# Reshaping a minibinder against a Dietzia glutaredoxin domain

Our target was a glutaredoxin domain-containing protein from Dietzia.

Target sequence: MRIIMATTATCSVCPHVMKQLDKRGITYEAIDVTVDEAMRDLMVNQLGRLQAPAFVLLDGDDIATATVLDHCGSYDKSRLLDWQSQLAQTAA

Starting binder: SIRREFRRLLKSDLKKAYRFYERAEKEGLASEEELRELEREAKRAAREYVRRNGPEAFEKFFQ

The predicted pose of the binder on its target:
């Protein structure tokens, strides 16, 4: 189970959001949707999200085959903290 | 209805439509059923936008 932050090079708010994620101890992977085809396909076909930042909770190692457990289209601190709690439980 | 307003925004201003969707989602303005409806509409809109704008659609959307 892992948290992915969808980013782009032109996302002006993404650096600020990453700073907040780091501050809150949220474990995430940032993936640039303009260069990662699998992430781009996930965003469009499974999530219906065009904006960055967007957040995805995945169950599985391969983005092309992983199960989407949840997603949101903005930095939702309470949602992301809940996801992080779930990660900590399954990692133990 | 939330779905009707989202559809209206999708036709007039895609960026406003996505801000509406994010707000409804984050602020609890929509039921779980309504959020699933918005997600279905958003998937349709995202596929169309990408079809029209090609692989650089995400960069174009932010410009």
């Amino acid at each position: 189970m892992r948290i992915i932050m969808a980013t782009t090079a032109t996302c002006s708010v993404c650096p600020h959001v990453m700073k907040q994620l780091d501050k809150r101890g949220i474990t995430y992977e940032a993936i640039d949707v303009t260069v990662d085809e699998a992430m781009r396909d996930l965003m469009v076909n499974q999530l219906g999200r065009l904006q960055a930042p967007a957040f995805v909770l995945l169950d599985g190692d391969d983005i092309a085959t992983a199960t989407v457990l949840d997603h949101c289209g903005s930095y939702d601190k309470s949602r992301l903290l809940d996801w992080q709690s779930q990660l900590a439980q399954t990692a133990a | 209805s939330i779905r009707r307003e989202f559809r209206r925004l999708l036709k007039s201003d895609l960026k406003k439509a996505y801000r509406f969707y994010e707000r409804a989602e984050k602020e609890g303005l929509a039921s779980e059923e309504e959020l699933r409806e918005l997600e279905r509409e958003a998937k349709r809109a995202a596929r169309e936008y990408v079809r029209r704008n090609g692989p650089e659609a995400f960069e174009k959307f932010f410009q």

Every structure and binding effect here was computed, and none was measured.

## The flank around target G48 and its neighboring loops

Round 1, K26A+E39N+A42P+K43Q, scored far below our first reference, the starting design. It had no reliable binding pose. The original K26 and K43 had hydrogen-bonded to the backbones of target Y75 and Q46, while E39 and A42 lay against target H71 and G48. Proline may have distorted the binder's helix 3, though it was only one of the suspects.

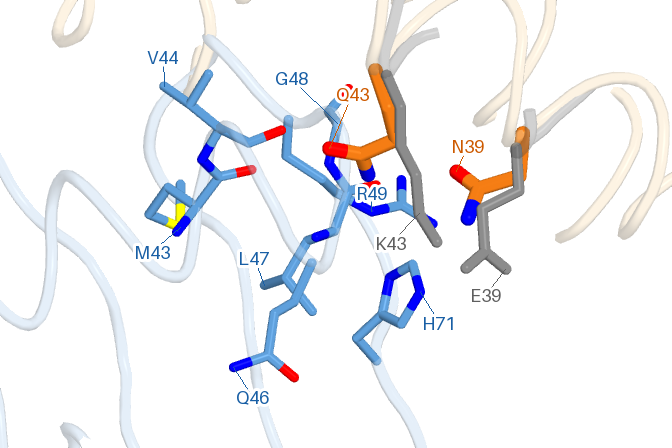
K43Q and E39N near target Q46, L47, G48 and H71, with the variant laid onto the earlier pose, old side chains gray, new ones orange and target residues blue. Only one of the repeated predictions is pictured each time, with dashes for its possible hydrogen bonds; only those that persist from model to model count as bonds in the text.

In round 2, Y21W+A42S+V50F+F62N was predicted to bind more tightly and became the reference. W21 gave up tyrosine's hydrogen bond to target R49 but spread across G48, R49 and H71. S42 added a hydrogen bond to the target's G48 backbone, and F50 reached beyond target V44 to R40. N62 kept phenylalanine's packing on target T8, Q51 and A52 while hydrogen-bonding to the backbones of L50 and A52. Exposed loop backbone plausibly suited these small polar side chains, but the mutations shared the credit.

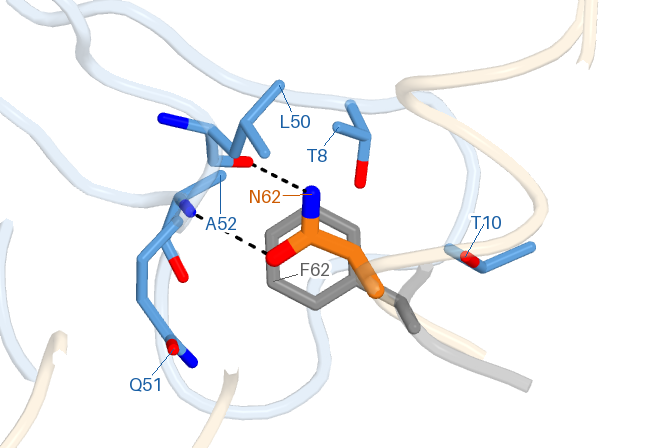
F62N beside target T8, L50, Q51 and A52.

Predicted affinity fell steeply in round 3, with W21F+S42F+E59K+N62K. No convincing complex emerged. The mutations removed the serine and asparagine that had just engaged the target's backbone, which may have mattered most.

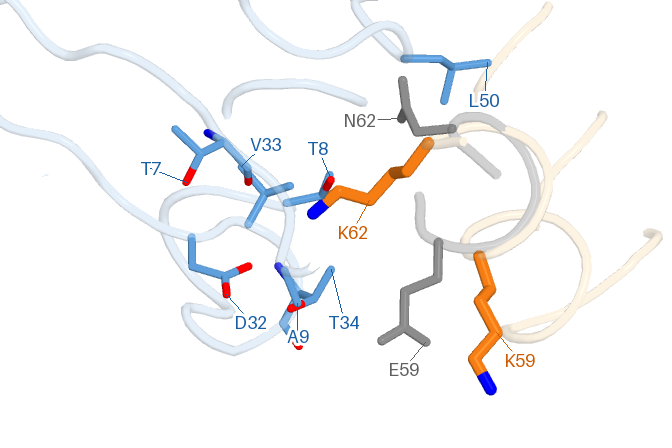
N62K and E59K near target T8, T34 and L50, with the variant laid onto the earlier pose.

Round 4, E22K, left predicted affinity about level, and the reference stood. Glutamate had rested on target G73 and S74; lysine kept G73 and hydrogen-bonded to Q51. Binder N62 also slipped off target A52, so gains and losses may have canceled.

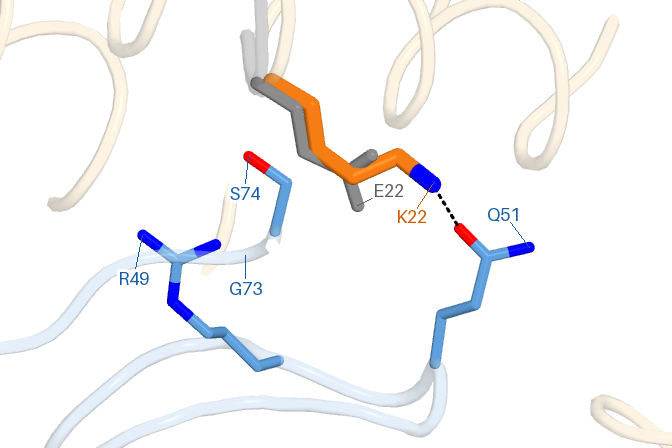
E22K among target Q51, G73 and S74.

Round 5 brought E5T+E39Y+S42F+N62F, which was predicted to bind far more weakly. Its placement was uncertain. E5 had made no lasting target contact, but the other mutations put aromatic rings where polar groups had hydrogen-bonded to target H71, G48, L50 and A52.

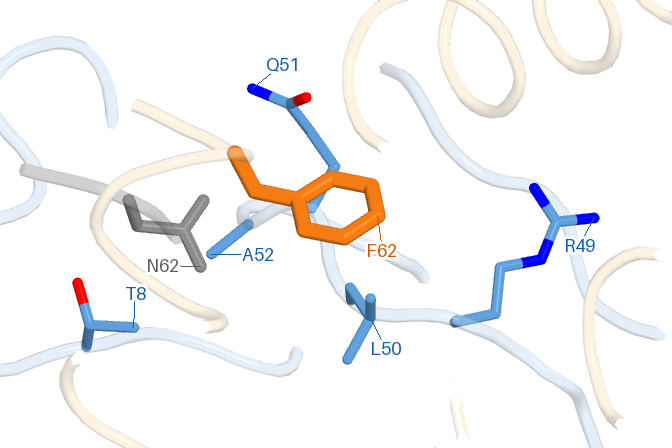
N62F near target T8, L50, Q51 and A52, with the variant laid onto the earlier pose.

W21Y+E39Y+F50A+N62F, in round 6, scored far below the reference. Here S42 survived, yet the binder still found no dependable pose. Losing the polar groups at 39 and 62, or the bulk against target H71 and V44, could each have contributed.

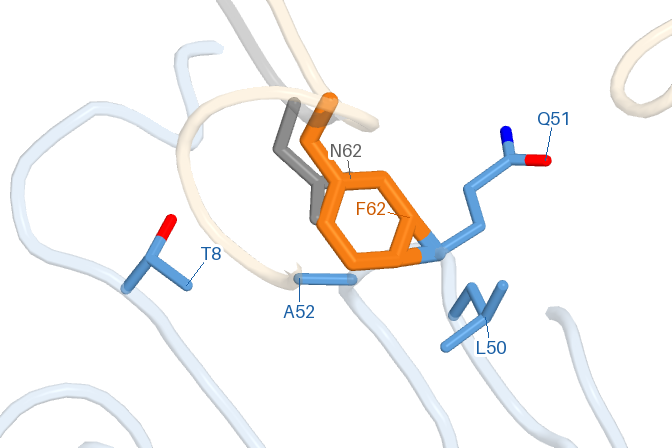
N62F alongside target T8, L50, Q51 and A52.

For round 7, K26F+S42H, predicted affinity was much lower. The former side chains had hydrogen-bonded to the backbones of target Y75 and G48. With no trustworthy pose, we could only suspect that rings fitted one or both sites poorly.

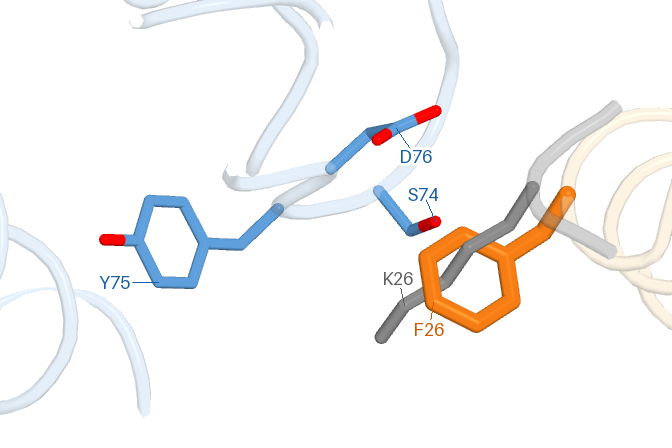
K26F near target S74, Y75 and D76.

Round 8, E39G+R47T+F58Y+E59K, was predicted to bind more weakly. G39 and T47 abandoned the hydrogen bonds to target H71 and N45, and K59 only grazed T34. Y58 gained a hydrogen bond to the target's A52 backbone but left R40 and M43, which phenylalanine had covered. The new bond apparently could not repay the losses.

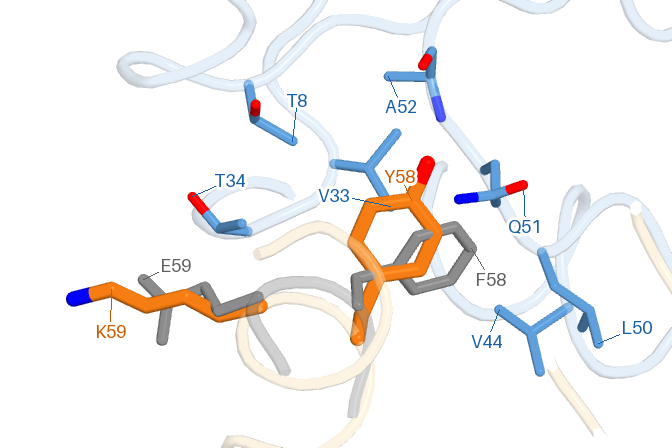
F58Y and E59K among target V33, T34, V44, L50 and A52.

Round 9, S42N alone, scored below the reference. Asparagine kept the hydrogen bond to the target's G48 backbone but lost serine's close packing, and binder Y18 lost its own bond there. Glycine lets a helix approach closely, so even a modestly larger side chain may have been awkward.

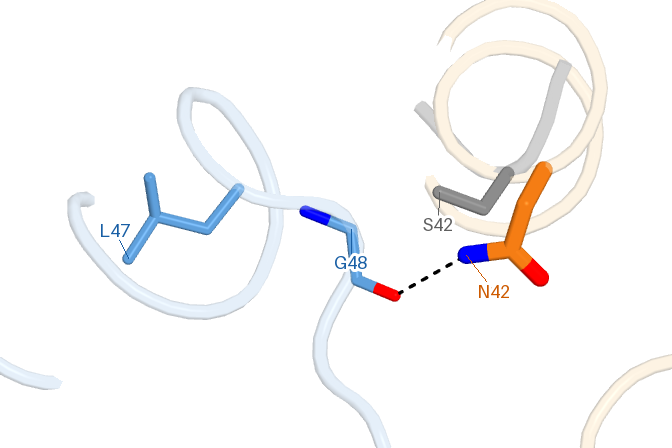
S42N beside target L47 and G48.

## Helix 4 and the target's threonines

With E59Q in round 10, predicted affinity rose, giving us a new reference. Glutamine lay against target T34 just as glutamate had. Elsewhere, the backbones of binder E25 and N62 gained hydrogen bonds to target R79 and T10. Removing a negative charge may have helped the binder settle, though the local contact did not explain the gain.

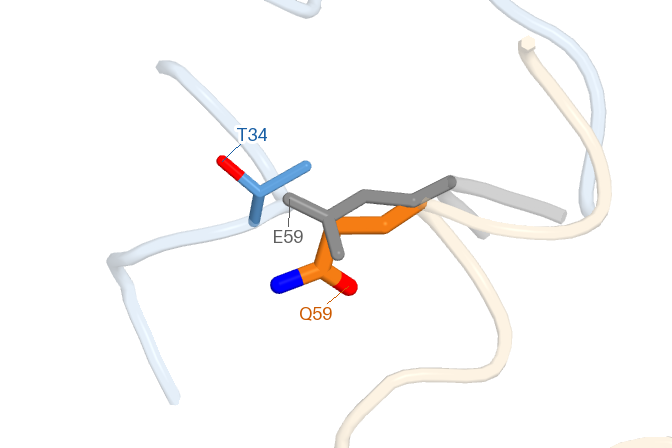
E59Q against target T34.

F61H, in round 11, was predicted to bind far more weakly. Phenylalanine had covered target L50 and Q51, whereas the histidine variant had no credible pose. A polar ring was probably a poor partner for that leucine.

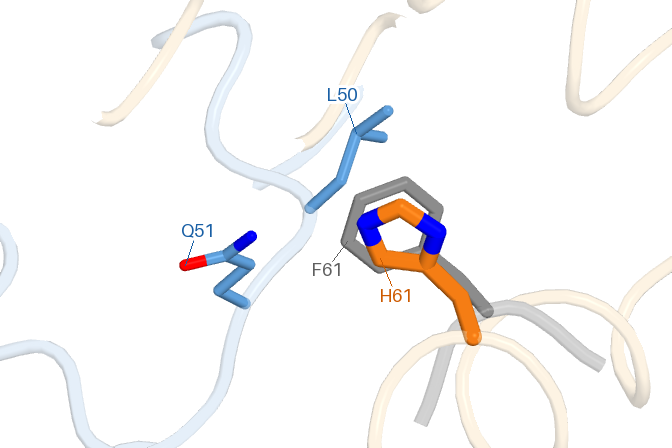
F61H near target L50 and Q51.

Round 12, Q63N, lowered predicted affinity. The terminal glutamine had only brushed target T10, and the shorter asparagine held no lasting contact. Binder Y18 also lost a hydrogen bond to the target's L50 backbone, but such a small local change offered no clear explanation.

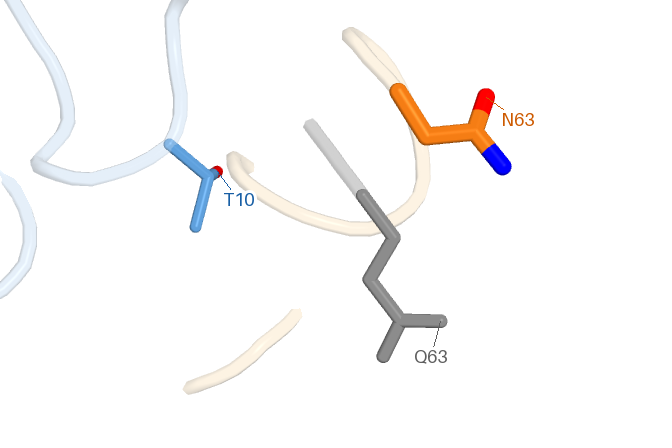
Q63N near target T10.

## Contacts from target V44 to S74

In round 13, K43L scored below the reference. Leucine touched the same target residues as lysine: N45, Q46 and G48. This polar rim may have preferred a flexible, charged side chain, although binder Y18 also lost contacts with target L50 and Q51.

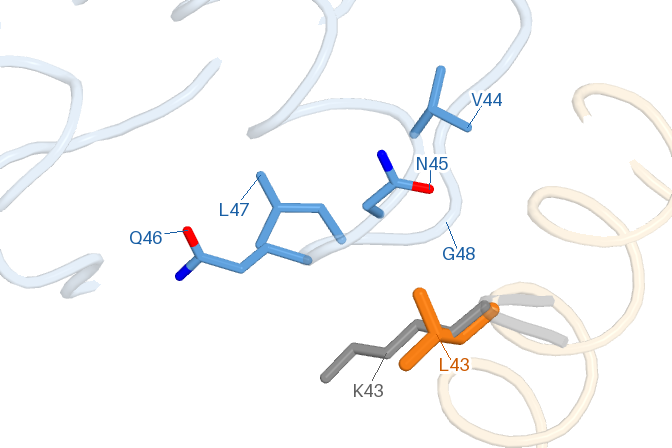
K43L against target N45, Q46 and G48.

Round 14, E22S+E39I, was predicted to bind more weakly. S22 traded packing on target G73 and S74 for a hydrogen bond to the G73 backbone. I39 still touched target H71 but could not hydrogen-bond to it, and binder W21 lost that histidine too. Either site could have been responsible.

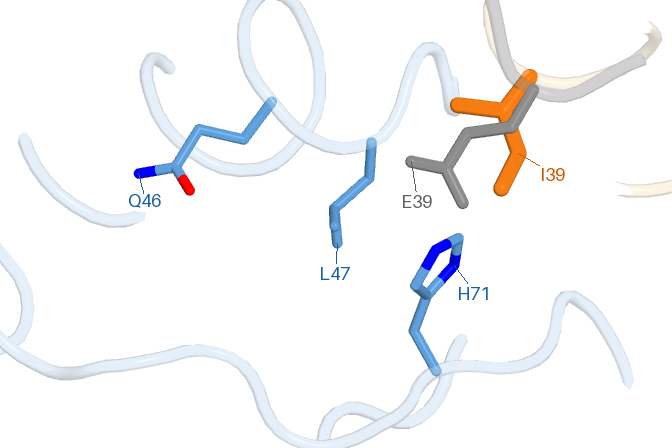
E39I near target L47 and H71.

Predicted affinity dropped sharply for W21F+E39Y+S42F+N62F in round 15. No pose was dependable. As in round 5, aromatic rings replaced the hydrogen-bonding side chains facing target H71, G48, L50 and A52, so their individual costs remained tangled.

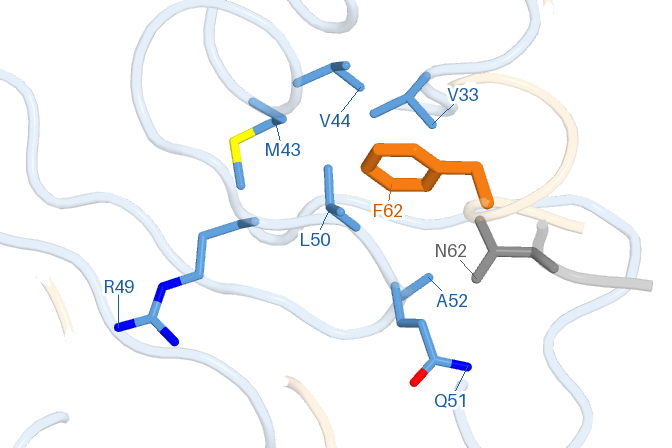
N62F near target L50, Q51 and A52.

Round 16, E22R+F61V, scored above the reference and replaced it. Arginine hydrogen-bonded to target Q51, as lysine had in round 4, but also preserved the packing on both G73 and S74. Valine maintained phenylalanine's contacts with target L50 and Q51 using a smaller nonpolar side chain. Both changes made chemical sense, but neither was tested alone.

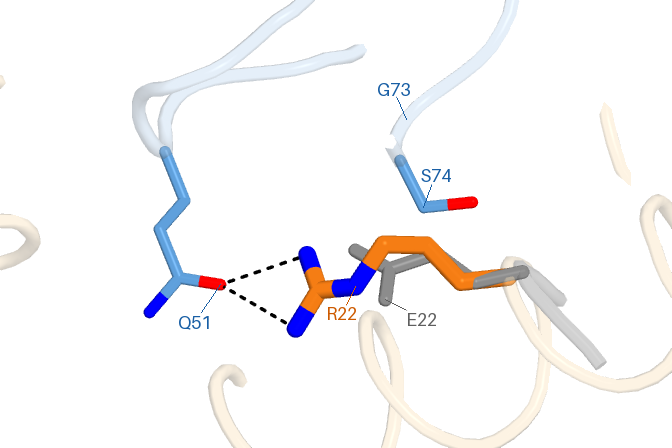
E22R among target Q51, G73 and S74.

F50S+Q59M, in round 17, was predicted to bind much more weakly. S50 still touched target V44, and M59 leaned more fully on T34 than glutamine had. However, binder R47 lost its packing on target V44 and its hydrogen bond to the N45 side chain. Replacing the large nonpolar ring may have loosened this patch, though methionine could not be cleared.

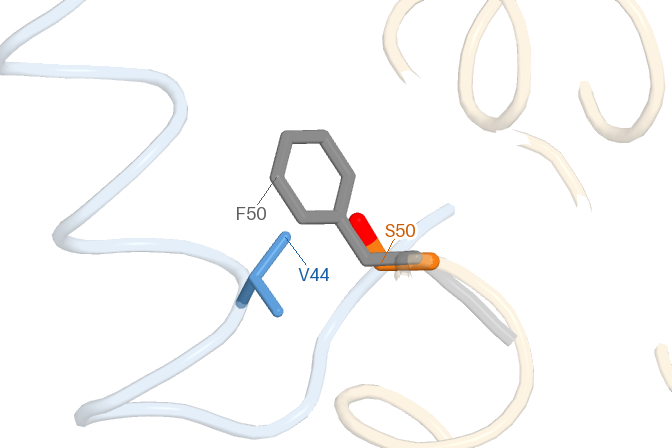
F50S beside target V44.

Round 18, E39M, scored far below the reference. Methionine packed against target H71 and added L47, but forfeited glutamate's hydrogen bond to H71. This single mutation suggested that the polar interaction was worth more than extra packing, consistent with the other replacements at 39.

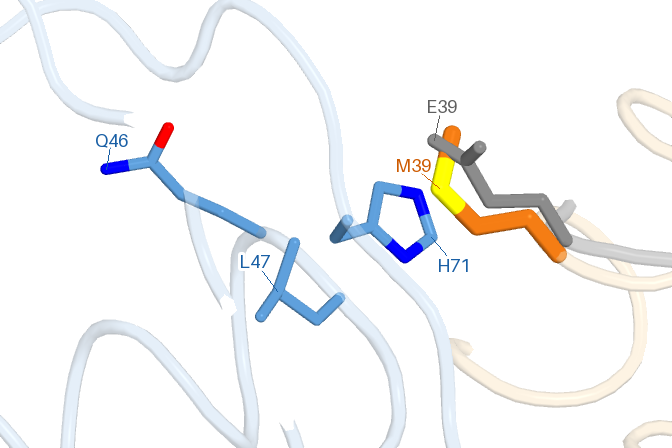
E39M against target L47 and H71.

In round 19, E25Q+V61I gave a much lower predicted affinity. Isoleucine retained valine's contacts with target L50 and Q51. Glutamine, however, lost glutamate's salt bridge to target R49, its packing on C72 and its hydrogen bond to the G73 backbone. Binder Y18 and W21 also came away from R49. The missing charge was the likelier cause, although it was not isolated.

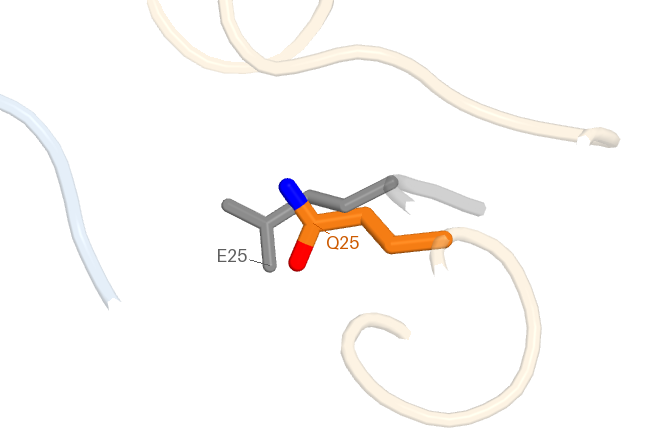
E25Q, with the old binder laid onto the new pose and no target residue near enough to draw.

## The interface as a whole

The best design came from round 16 and carried Y21W+E22R+A42S+V50F+E59Q+F61V+F62N. It was predicted to bind far more tightly than the starting design, with a confidently modelled interface.

Final binder: SIRREFRRLLKSDLKKAYRFWRRAEKEGLASEEELRELERESKRAAREYFRRNGPEAFQKVNQ

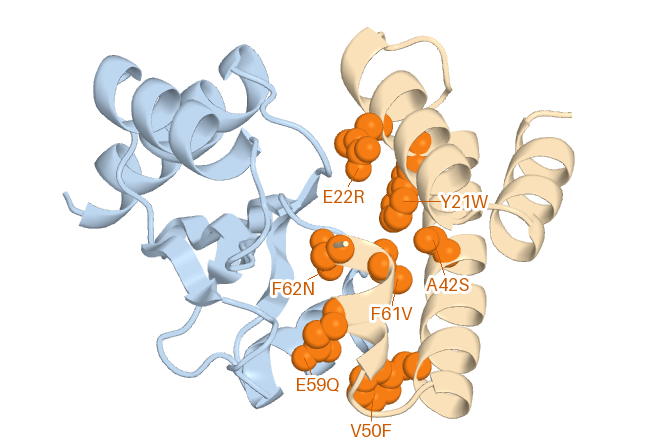
The final complex, with the target pale blue, the binder pale orange and the side chains that differ from the start shown as orange spheres.

The predictions favored a nonpolar cover over target V44 and L50, supplied by binder A46, Y49, F50, F58 and V61, with Y18 and W21 lying along target R49. Around that cover, they favored well-placed polar groups on the binder: glutamate at 25 for target R49, glutamate at 39 for H71, a small serine at 42 for G48, and asparagine at 62 for the L50 and A52 backbone. The best design also used arginine at 22 to reach target Q51, and K43 and R47 along the target's N45 and Q46. Neutral glutamine was preferred to glutamate at binder position 59, and glutamine to asparagine at 63.

Single mutations argued against asparagine at binder position 42, histidine at 61, methionine at 39 and leucine at 43. Combined mutations suggested, less firmly, avoiding rings at 42, serine or alanine at 50, and the loss of E25 or N62.